This site on a MaoC-like domain-containing protein poses a problem of mixed chemistry. Its β-strands and loops set acidic and basic side chains beside small hydrophobic patches, so an antibody Fv must cover nonpolar surface without leaving buried charges unpaired.

Target sequence: MELNIGQCASISKTITGEDIERFAEVVEDRNPVHLDDQYAKQTIFKKRIAHGMLGAGLISAVIGTKLPGPGTIYLSQTLKFTAPVYIGDHITAEVTVKNIRKDKGIISLDTVVVNQDKKHVIQGEAVVMHR

Starting Fv: VH: QVQLVQSGAEVKKPGASVKVSCKASGYTFTSYAIHWVRQAPGQGLEWMGYINPRNGYTKYNEKFRGKATMTSDTSASTAYMELSSLRSDDTAVYYCARSSLWTGAFLYWGQGTTVTVSS VL: DIVMTQSPSTLSASVGDRVTITCKASQDVLFFLAWYQQKPGKAPKLLISDADSLQSGVPSRFSGSGSGTEFTLTISSLQPDDFATYFCQQHFRSHETFGQGTKLEIK

A model of the two together, with the target as the first chain:
């Protein structure tokens, strides 16, 4: 595998109510802001929002399947949640190679998620091992 | 082969603005972010932020948010950094810089642009 | 923000001396630490990246070591061309930060 600084890959997904319900079931995060329309209506968001960690899962998908891809061991991830994700939003996770320590197989990555309006919804950095 | 060539020195009055350019050659401009680094007279180096020409994304050192605006023009292979509402403490040399293919450290530097703000 | 602290701030030495400059990070930066040389009126020049990787064209008397939070730059036998200011820089986190610099002067 040959990696270069600045190399990137991405995955896009439109978030559905079903996605949110399945994620809540799998990870047991049943906060009503994600699942209950009446509850969410009373919040500053005014409607149901996706779990921030659901959007972050797309970063993991890029890393594990595309860049660096299969054989990657996830070591660390920082995350800032900078905007909500609503049902129907089209989000794109993008991973960019920032640093490579080839003799140790260590790679640092800039990781972001943006919505259909190019607004950042997640910003973060990952460290992975790949050999 | 990789070159970053910056615009010339500027002398400005307080309250004015200045736009520094950094013309890239010898590589695919959209493949690398352009970073901006400031050095006040007799001082150390201070990272200001970057622009990624591929998608227009920027990241700023919070100290310079609102002061600096970073843009790029892919058709001209040129990055820009604009400083607004200039003050005397904005007097500095401003560098553009880029990583190499194999390290995130800054291998390539522009020659620097001196901006002098005086009454 | 990761604060980079260099020591000493100024170092006086003679040609032929072995010189060591230290850089400490306030947080773990793994191996992603660079050293630059800067002469008056010139842009910084990359000497070492990734803690210990000597840049092509840089004399072998320069070496770097360290990981995590503590790093050193060593010049094994100081030459006249080596009198300059030296900066460390972490290139791990996106808010990149430089040390305050070490001015290496002729004794």

All structures and binding effects here are computed predictions, with no experimental measurements behind them. Binder residues are marked VH or VL, and unmarked residues belong to the target. Numbering is sequential along each chain.

## Candidate 1

VH Asn52→Lys replaces a residue with no steady target contact, and VL Phe32→Trp enlarges a ring lying against Asn99 and Arg101. Is this candidate predicted to bind more poorly than the starting design?

Prediction: No, it binds better, and becomes the current lead. The lysine forms salt bridges with Glu94 and Asp110 and hydrogen-bonds to Thr96, while the tryptophan also reaches Ser108. Charge pairing, broader packing or both could explain the gain.

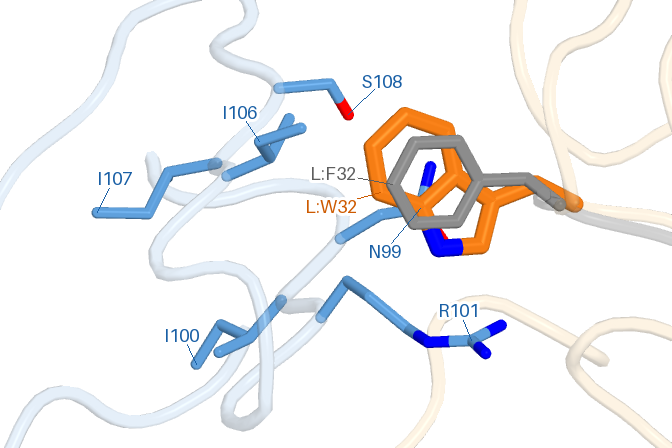
VL Phe32→Trp, with the old side chain gray, the new one orange, and target residues including Asn99, Arg101 and Ser108 blue. Only one of the repeated predictions is pictured each time, with dashes for its possible hydrogen bonds; the text goes by what most predictions agree on, which may be fewer bonds.

## Candidate 2

VH Tyr32, in CDR-H1, only grazes Ile5. If we make VH Tyr32→Leu, do we lose predicted affinity?

Prediction: No, we gain it, and the mutation joins the current lead. Leucine packs against Ile5, suggesting that an aliphatic chain fits this hydrophobic neighbour better than the ring.

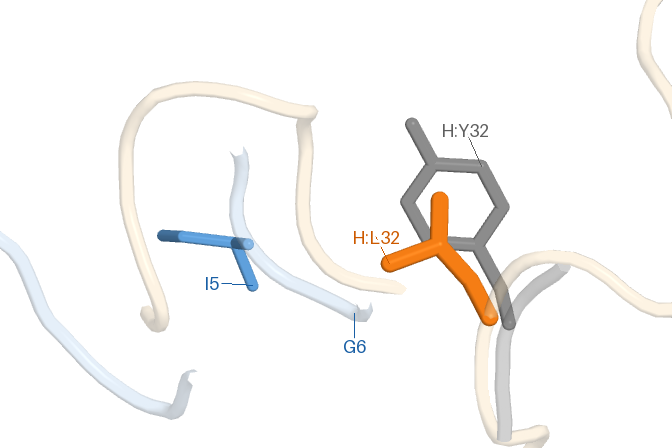
VH Tyr32→Leu beside Ile5 and Gly6.

## Candidate 3

VL Ser94, in CDR-L3, makes side-chain and backbone hydrogen bonds with Glu125. True or false: VL Ser94→Lys would boost modelled affinity?

Prediction: False; affinity drops sharply. Only the backbone bond survives, and a new one between VL Phe92 and Lys98 does not compensate. Despite its complementary charge, lysine is probably too long to replace serine's close-range bond.

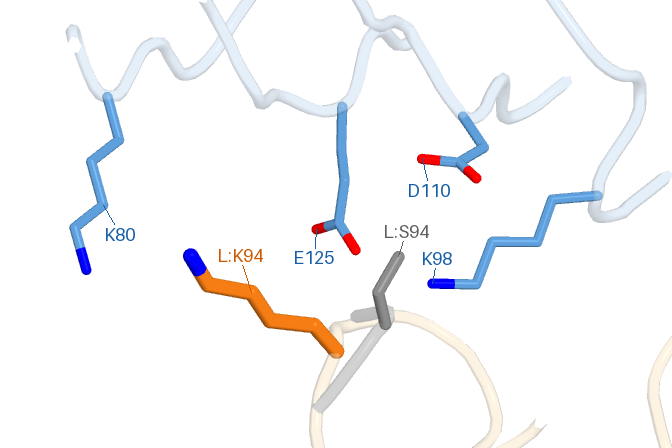
VL Ser94→Lys near Lys98, Asp110 and Glu125.

## Candidate 4

VH Tyr57 covers Glu94, Val112 and Val114, while VH Leu101 bonds to Ile5, backbone to backbone. Would you expect VH Tyr57→Arg with VH Leu101→Asp to hold the target more firmly?

Prediction: No, about as firmly, so the lead stays. Arginine pairs with Glu94 and still touches Val114, perhaps offsetting the lost Val112 contact. Aspartate keeps the backbone bond, which needs no particular side chain.

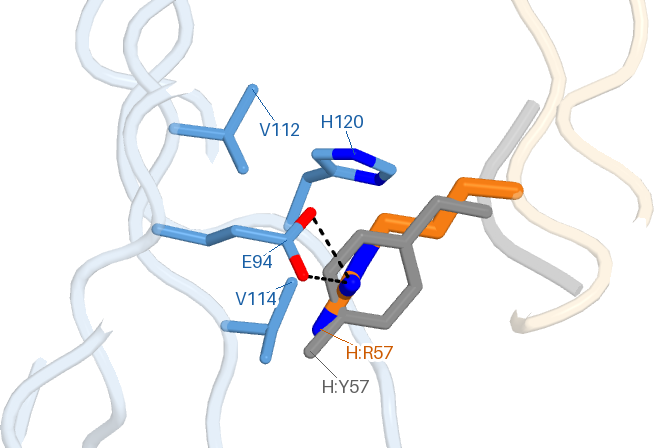
VH Tyr57→Arg near Glu94, Val112 and Val114.

## Candidate 5

VH Leu32 rests on Ile5, and VH Thr58 just brushes His120. Is VH Leu32→Ile with VH Thr58→Asn a predicted upgrade for binding?

Prediction: No, it is a sideways move and is not kept. Both contacts persist, and VH Lys52 now packs against Thr96. Isoleucine appears to do leucine's job.

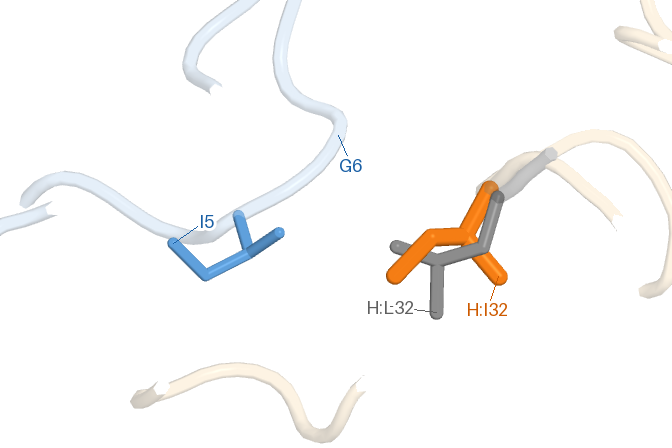
VH Leu32→Ile beside Ile5 and Gly6.

## Candidate 6

VH Leu32→Lys and VH Leu101→Tyr change both residues that meet Ile5. With these mutations, would the modelled binder hold on more firmly?

Prediction: No, about as firmly as before, and the lead stands. Lysine packs against Ile5, probably through its aliphatic stem, and hydrogen-bonds to its backbone. Tyrosine retains the backbone pairing and adds contact with Asn4. The extra contacts bring no evident benefit.

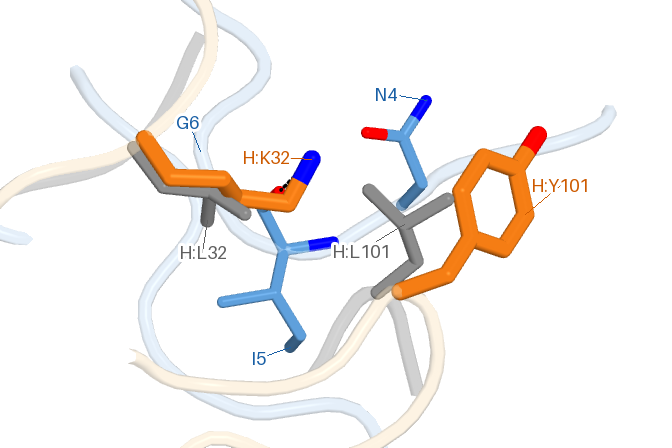
VH Leu101→Tyr and VH Leu32→Lys around Asn4, Ile5 and Gly6.

## Candidate 7

VH Tyr57→Asp replaces the ring over Glu94, Val112 and Val114, and VL His91→Gln alters a hydrogen-bonding partner of Asn99. Is this candidate a poorer predicted binder than the current lead?

Prediction: Yes, far poorer. The complex cannot be modelled reliably, so the new contacts are unknown. Aspartate might repel Glu94 and uncover the valines, but either mutation could be responsible.

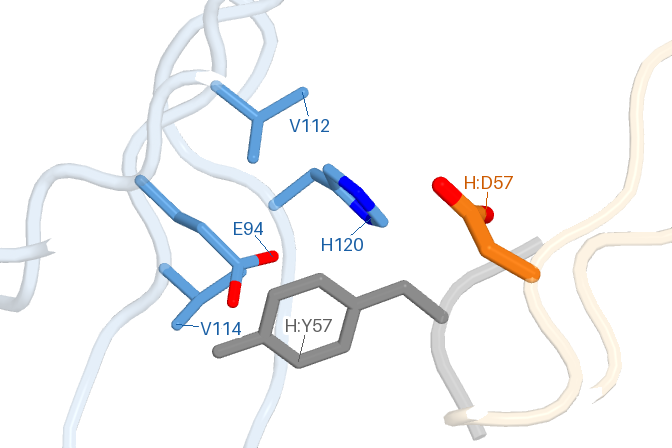
VH Tyr57→Asp with Glu94, Val112 and Val114.

## Candidate 8

VH Lys52 engages Glu94, Thr96 and Asp110, while VL His91 hydrogen-bonds to Asn99. If we make VH Lys52→Asn and VL His91→Tyr, do we lose computed affinity?

Prediction: Yes, affinity falls. Asparagine finds no steady partner, and tyrosine keeps the backbone bond to Asn99 but trades the other hydrogen bond for packing. The salt bridge from VL Glu96 to Lys98 also disappears. Lost polar pairing is the likely cause.

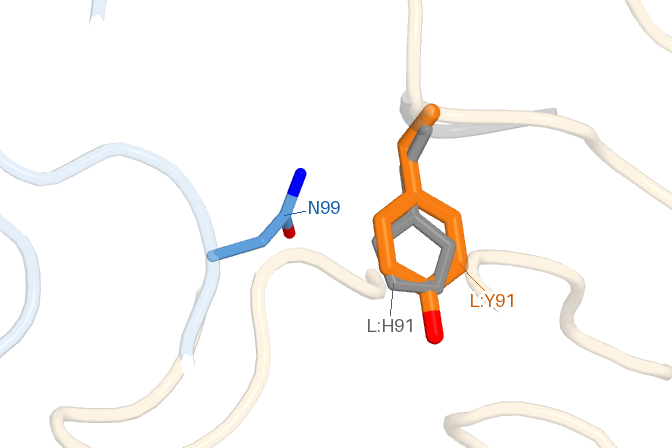
VL His91→Tyr beside Asn99.

## Candidate 9

VH Leu32 sits against Ile5, and VL Arg93 against Glu125. True or false: VH Leu32→Tyr with VL Arg93→His would raise predicted affinity?

Prediction: False; it falls steeply. Tyrosine scarcely meets Ile5, and histidine only skims Lys98 and Glu125. Undoing the second candidate's gain probably explains some of the drop, and the shorter histidine may add to it.

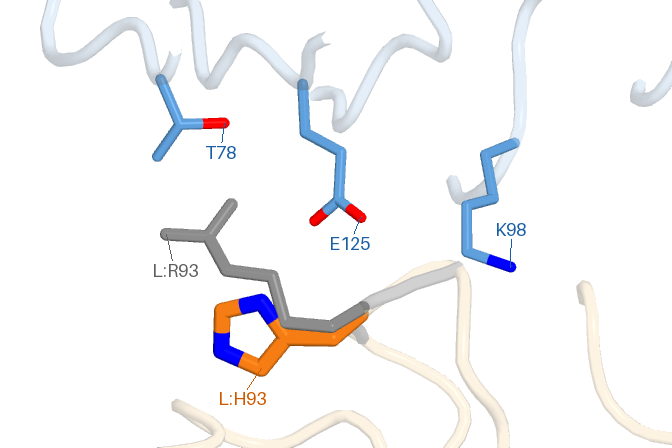
VL Arg93→His near Thr78, Lys98 and Glu125.

## Candidate 10

VL Glu96 forms a salt bridge with Lys98. Do you expect VL Glu96→Asp to leave the target more firmly bound?

Prediction: No, less firmly. The bridge remains, and another appears between VH Glu62 and Lys80, so the contacts do not explain the loss. The shorter acid may pair with poorer geometry.

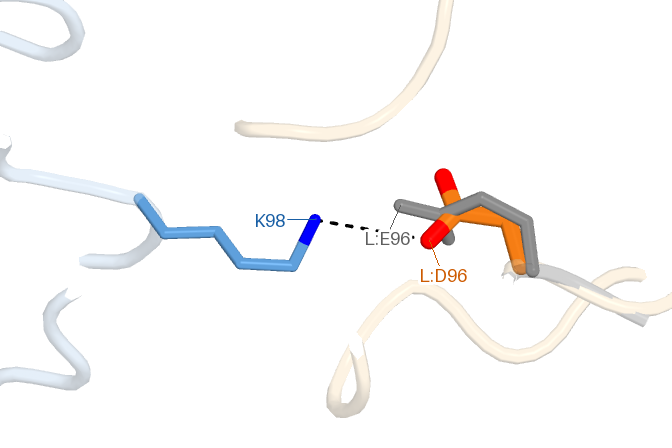
VL Glu96→Asp beside Lys98.

## Candidate 11

In CDR-L3, VL His91 bonds to Asn99, and VL Phe92 covers Ser108 and Val127. Is VL His91→Thr with VL Phe92→Leu an upgrade for modelled binding?

Prediction: No, it is a large downgrade. No trustworthy binding arrangement emerges. Shrinking two adjacent side chains may remove both polar and nonpolar support from this loop.

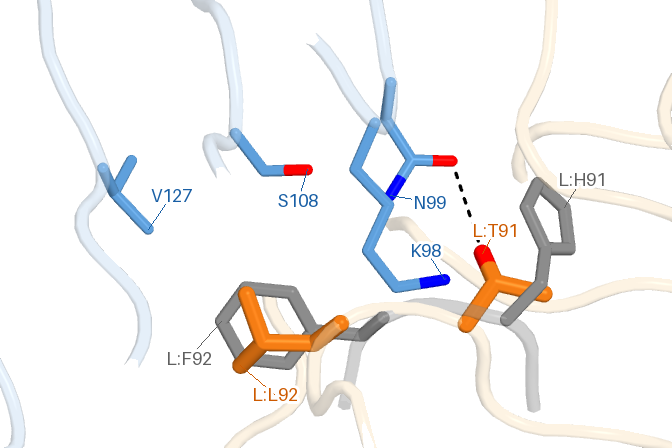
VL Phe92→Leu and VL His91→Thr with Asn99, Ser108 and Val127.

## Candidate 12

VL Phe31, in CDR-L1, lies against Arg101, Lys104 and Ile106. Had the binder carried VL Phe31→Tyr, would its predicted grip be firmer?

Prediction: No, about the same, so phenylalanine stays. Tyrosine keeps the Arg101 and Lys104 contacts but loses Ile106. These polar neighbours seem to accommodate a hydroxyl without rewarding it.

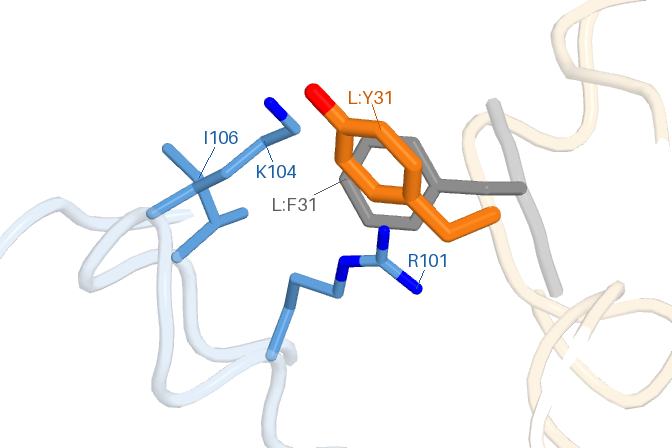
VL Phe31→Tyr near Arg101, Lys104 and Ile106.

## Candidate 13

VH Arg54 touches Cys8 and forms a salt bridge with Glu94, while VL Trp32 spans Asn99, Ile100 and Arg101 in the current lead. Does VH Arg54→Tyr with VL Trp32→Leu give a poorer predicted binder?

Prediction: Yes, much poorer. Tyrosine still meets Cys8 but offers Glu94 only a hydrogen bond, and leucine reaches just Asn99. VL Phe31 also loses Lys104, and VL Phe92 loses Ser108. The tryptophan may support neighbouring rings, though the missing charge could matter too.

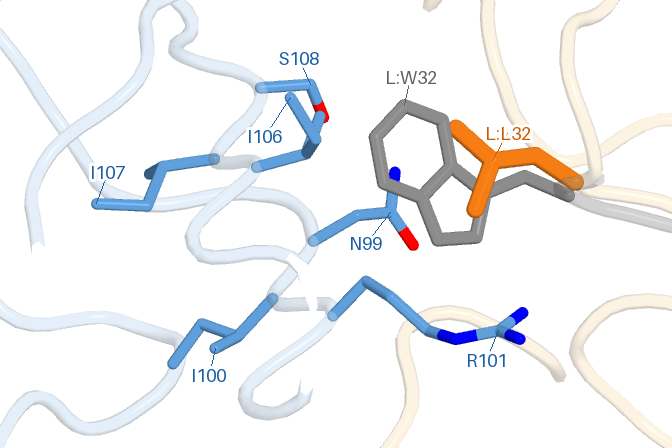
VL Trp32→Leu near Asn99, Ile100 and Arg101.

## Candidate 14

VL Phe92 rests on Ser108 and Val127, and VL Arg93 on Glu125. If we make VL Phe92→Leu and VL Arg93→Lys, do we lose modelled affinity?

Prediction: Yes, it falls. Both replacements make only glancing contact, and VL Asp52 loses its salt bridge with Arg101. New hydrogen bonds elsewhere apparently cannot make up for these losses.

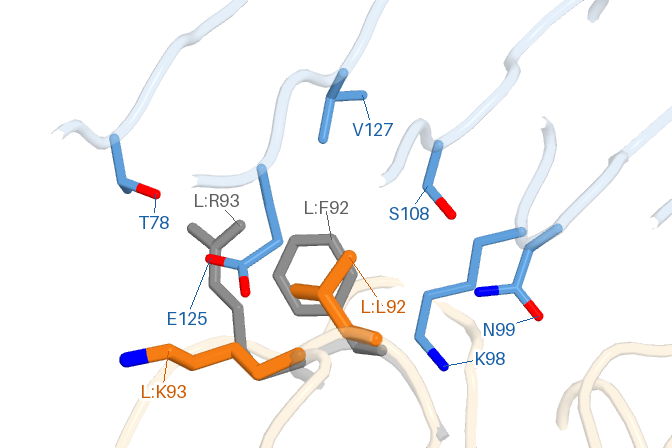
VL Phe92→Leu and VL Arg93→Lys near Ser108, Glu125 and Val127.

## Candidate 15

VH Lys52 links Glu94, Thr96 and Asp110, while VL Arg93 leans on Glu125. True or false: VH Lys52→Asn with VL Arg93→Lys would boost computed affinity?

Prediction: False; affinity goes down. The new lysine forms a salt bridge with Glu125, but asparagine has no lasting contact, and VH Tyr50 loses its hydrogen bond to Asp110. Losses around the two acids probably outweigh the new bridge.

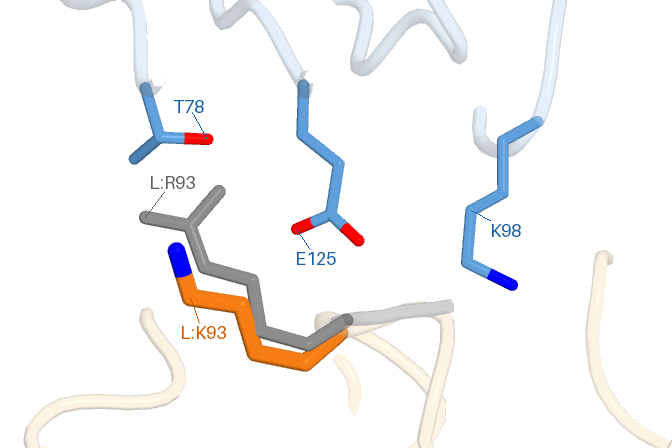
VL Arg93→Lys near Thr78, Lys98 and Glu125.

## Candidate 16

VL Trp32 covers Asn99, Ile100 and Arg101, and VL His91 hydrogen-bonds to Asn99. Would you expect firmer binding from VL Trp32→Phe with VL His91→Asn?

Prediction: No, far weaker binding, with a complex too uncertain to interpret. The starting design docks with phenylalanine here, which casts suspicion on the histidine mutation or the combination.

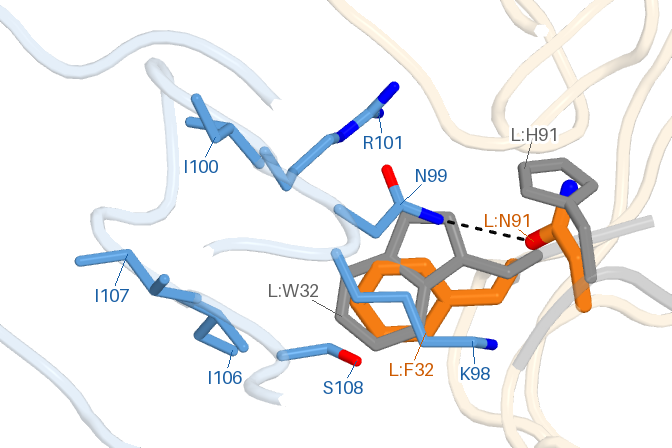
VL Trp32→Phe and VL His91→Asn with Asn99, Ile100 and Arg101.

## What this target wants

The best design is candidate 2, carrying VH Tyr32→Leu, VH Asn52→Lys and VL Phe32→Trp. It is predicted to be far better than the start, with a confidently modelled interface.

Final Fv: VH: QVQLVQSGAEVKKPGASVKVSCKASGYTFTSLAIHWVRQAPGQGLEWMGYIKPRNGYTKYNEKFRGKATMTSDTSASTAYMELSSLRSDDTAVYYCARSSLWTGAFLYWGQGTTVTVSS VL: DIVMTQSPSTLSASVGDRVTITCKASQDVLFWLAWYQQKPGKAPKLLISDADSLQSGVPSRFSGSGSGTEFTLTISSLQPDDFATYFCQQHFRSHETFGQGTKLEIK

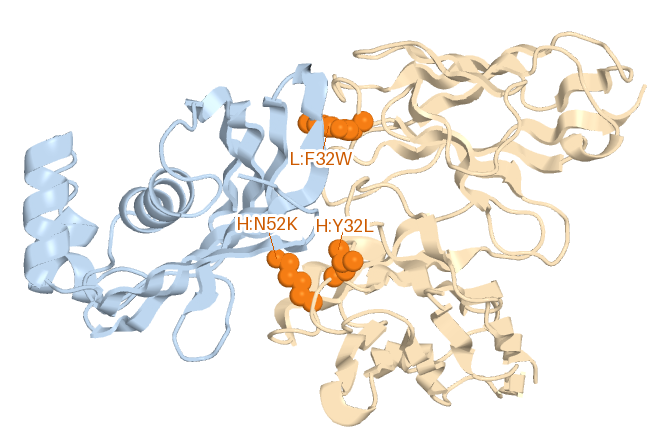
The final complex, with the target pale blue, the binder pale orange and the mutated side chains as orange spheres.

On VH, the predictions favor an aliphatic side chain at position 32 against Ile5, and positive charge facing the acids: VH Lys52 for Glu94 and Asp110, and VH Arg54 for Glu94. VH Tyr57 covers the nearby valines, with arginine tolerated in one pairing. VH position 101 works through its backbone and accepts varied side chains.

On VL, they favor aromatic rings around Arg101 and Val127, supplied by VL Phe31 (or tyrosine), VL Trp32 and VL Phe92. The preferred polar partners are VL His91 for Asn99, VL Arg93 and VL Ser94 for Glu125, and VL Glu96 for Lys98. Only VH position 32 and VL positions 31, 94 and 96 are tested alone, so the other preferences are less certain.

The predictions argue against shrinking the VL rings, removing the VH positive charges or, more tentatively, placing an acid at VH position 57. They also disfavor lysine at VL position 94 and aspartate at VL position 96, suggesting that a complementary charge needs a side chain of suitable length.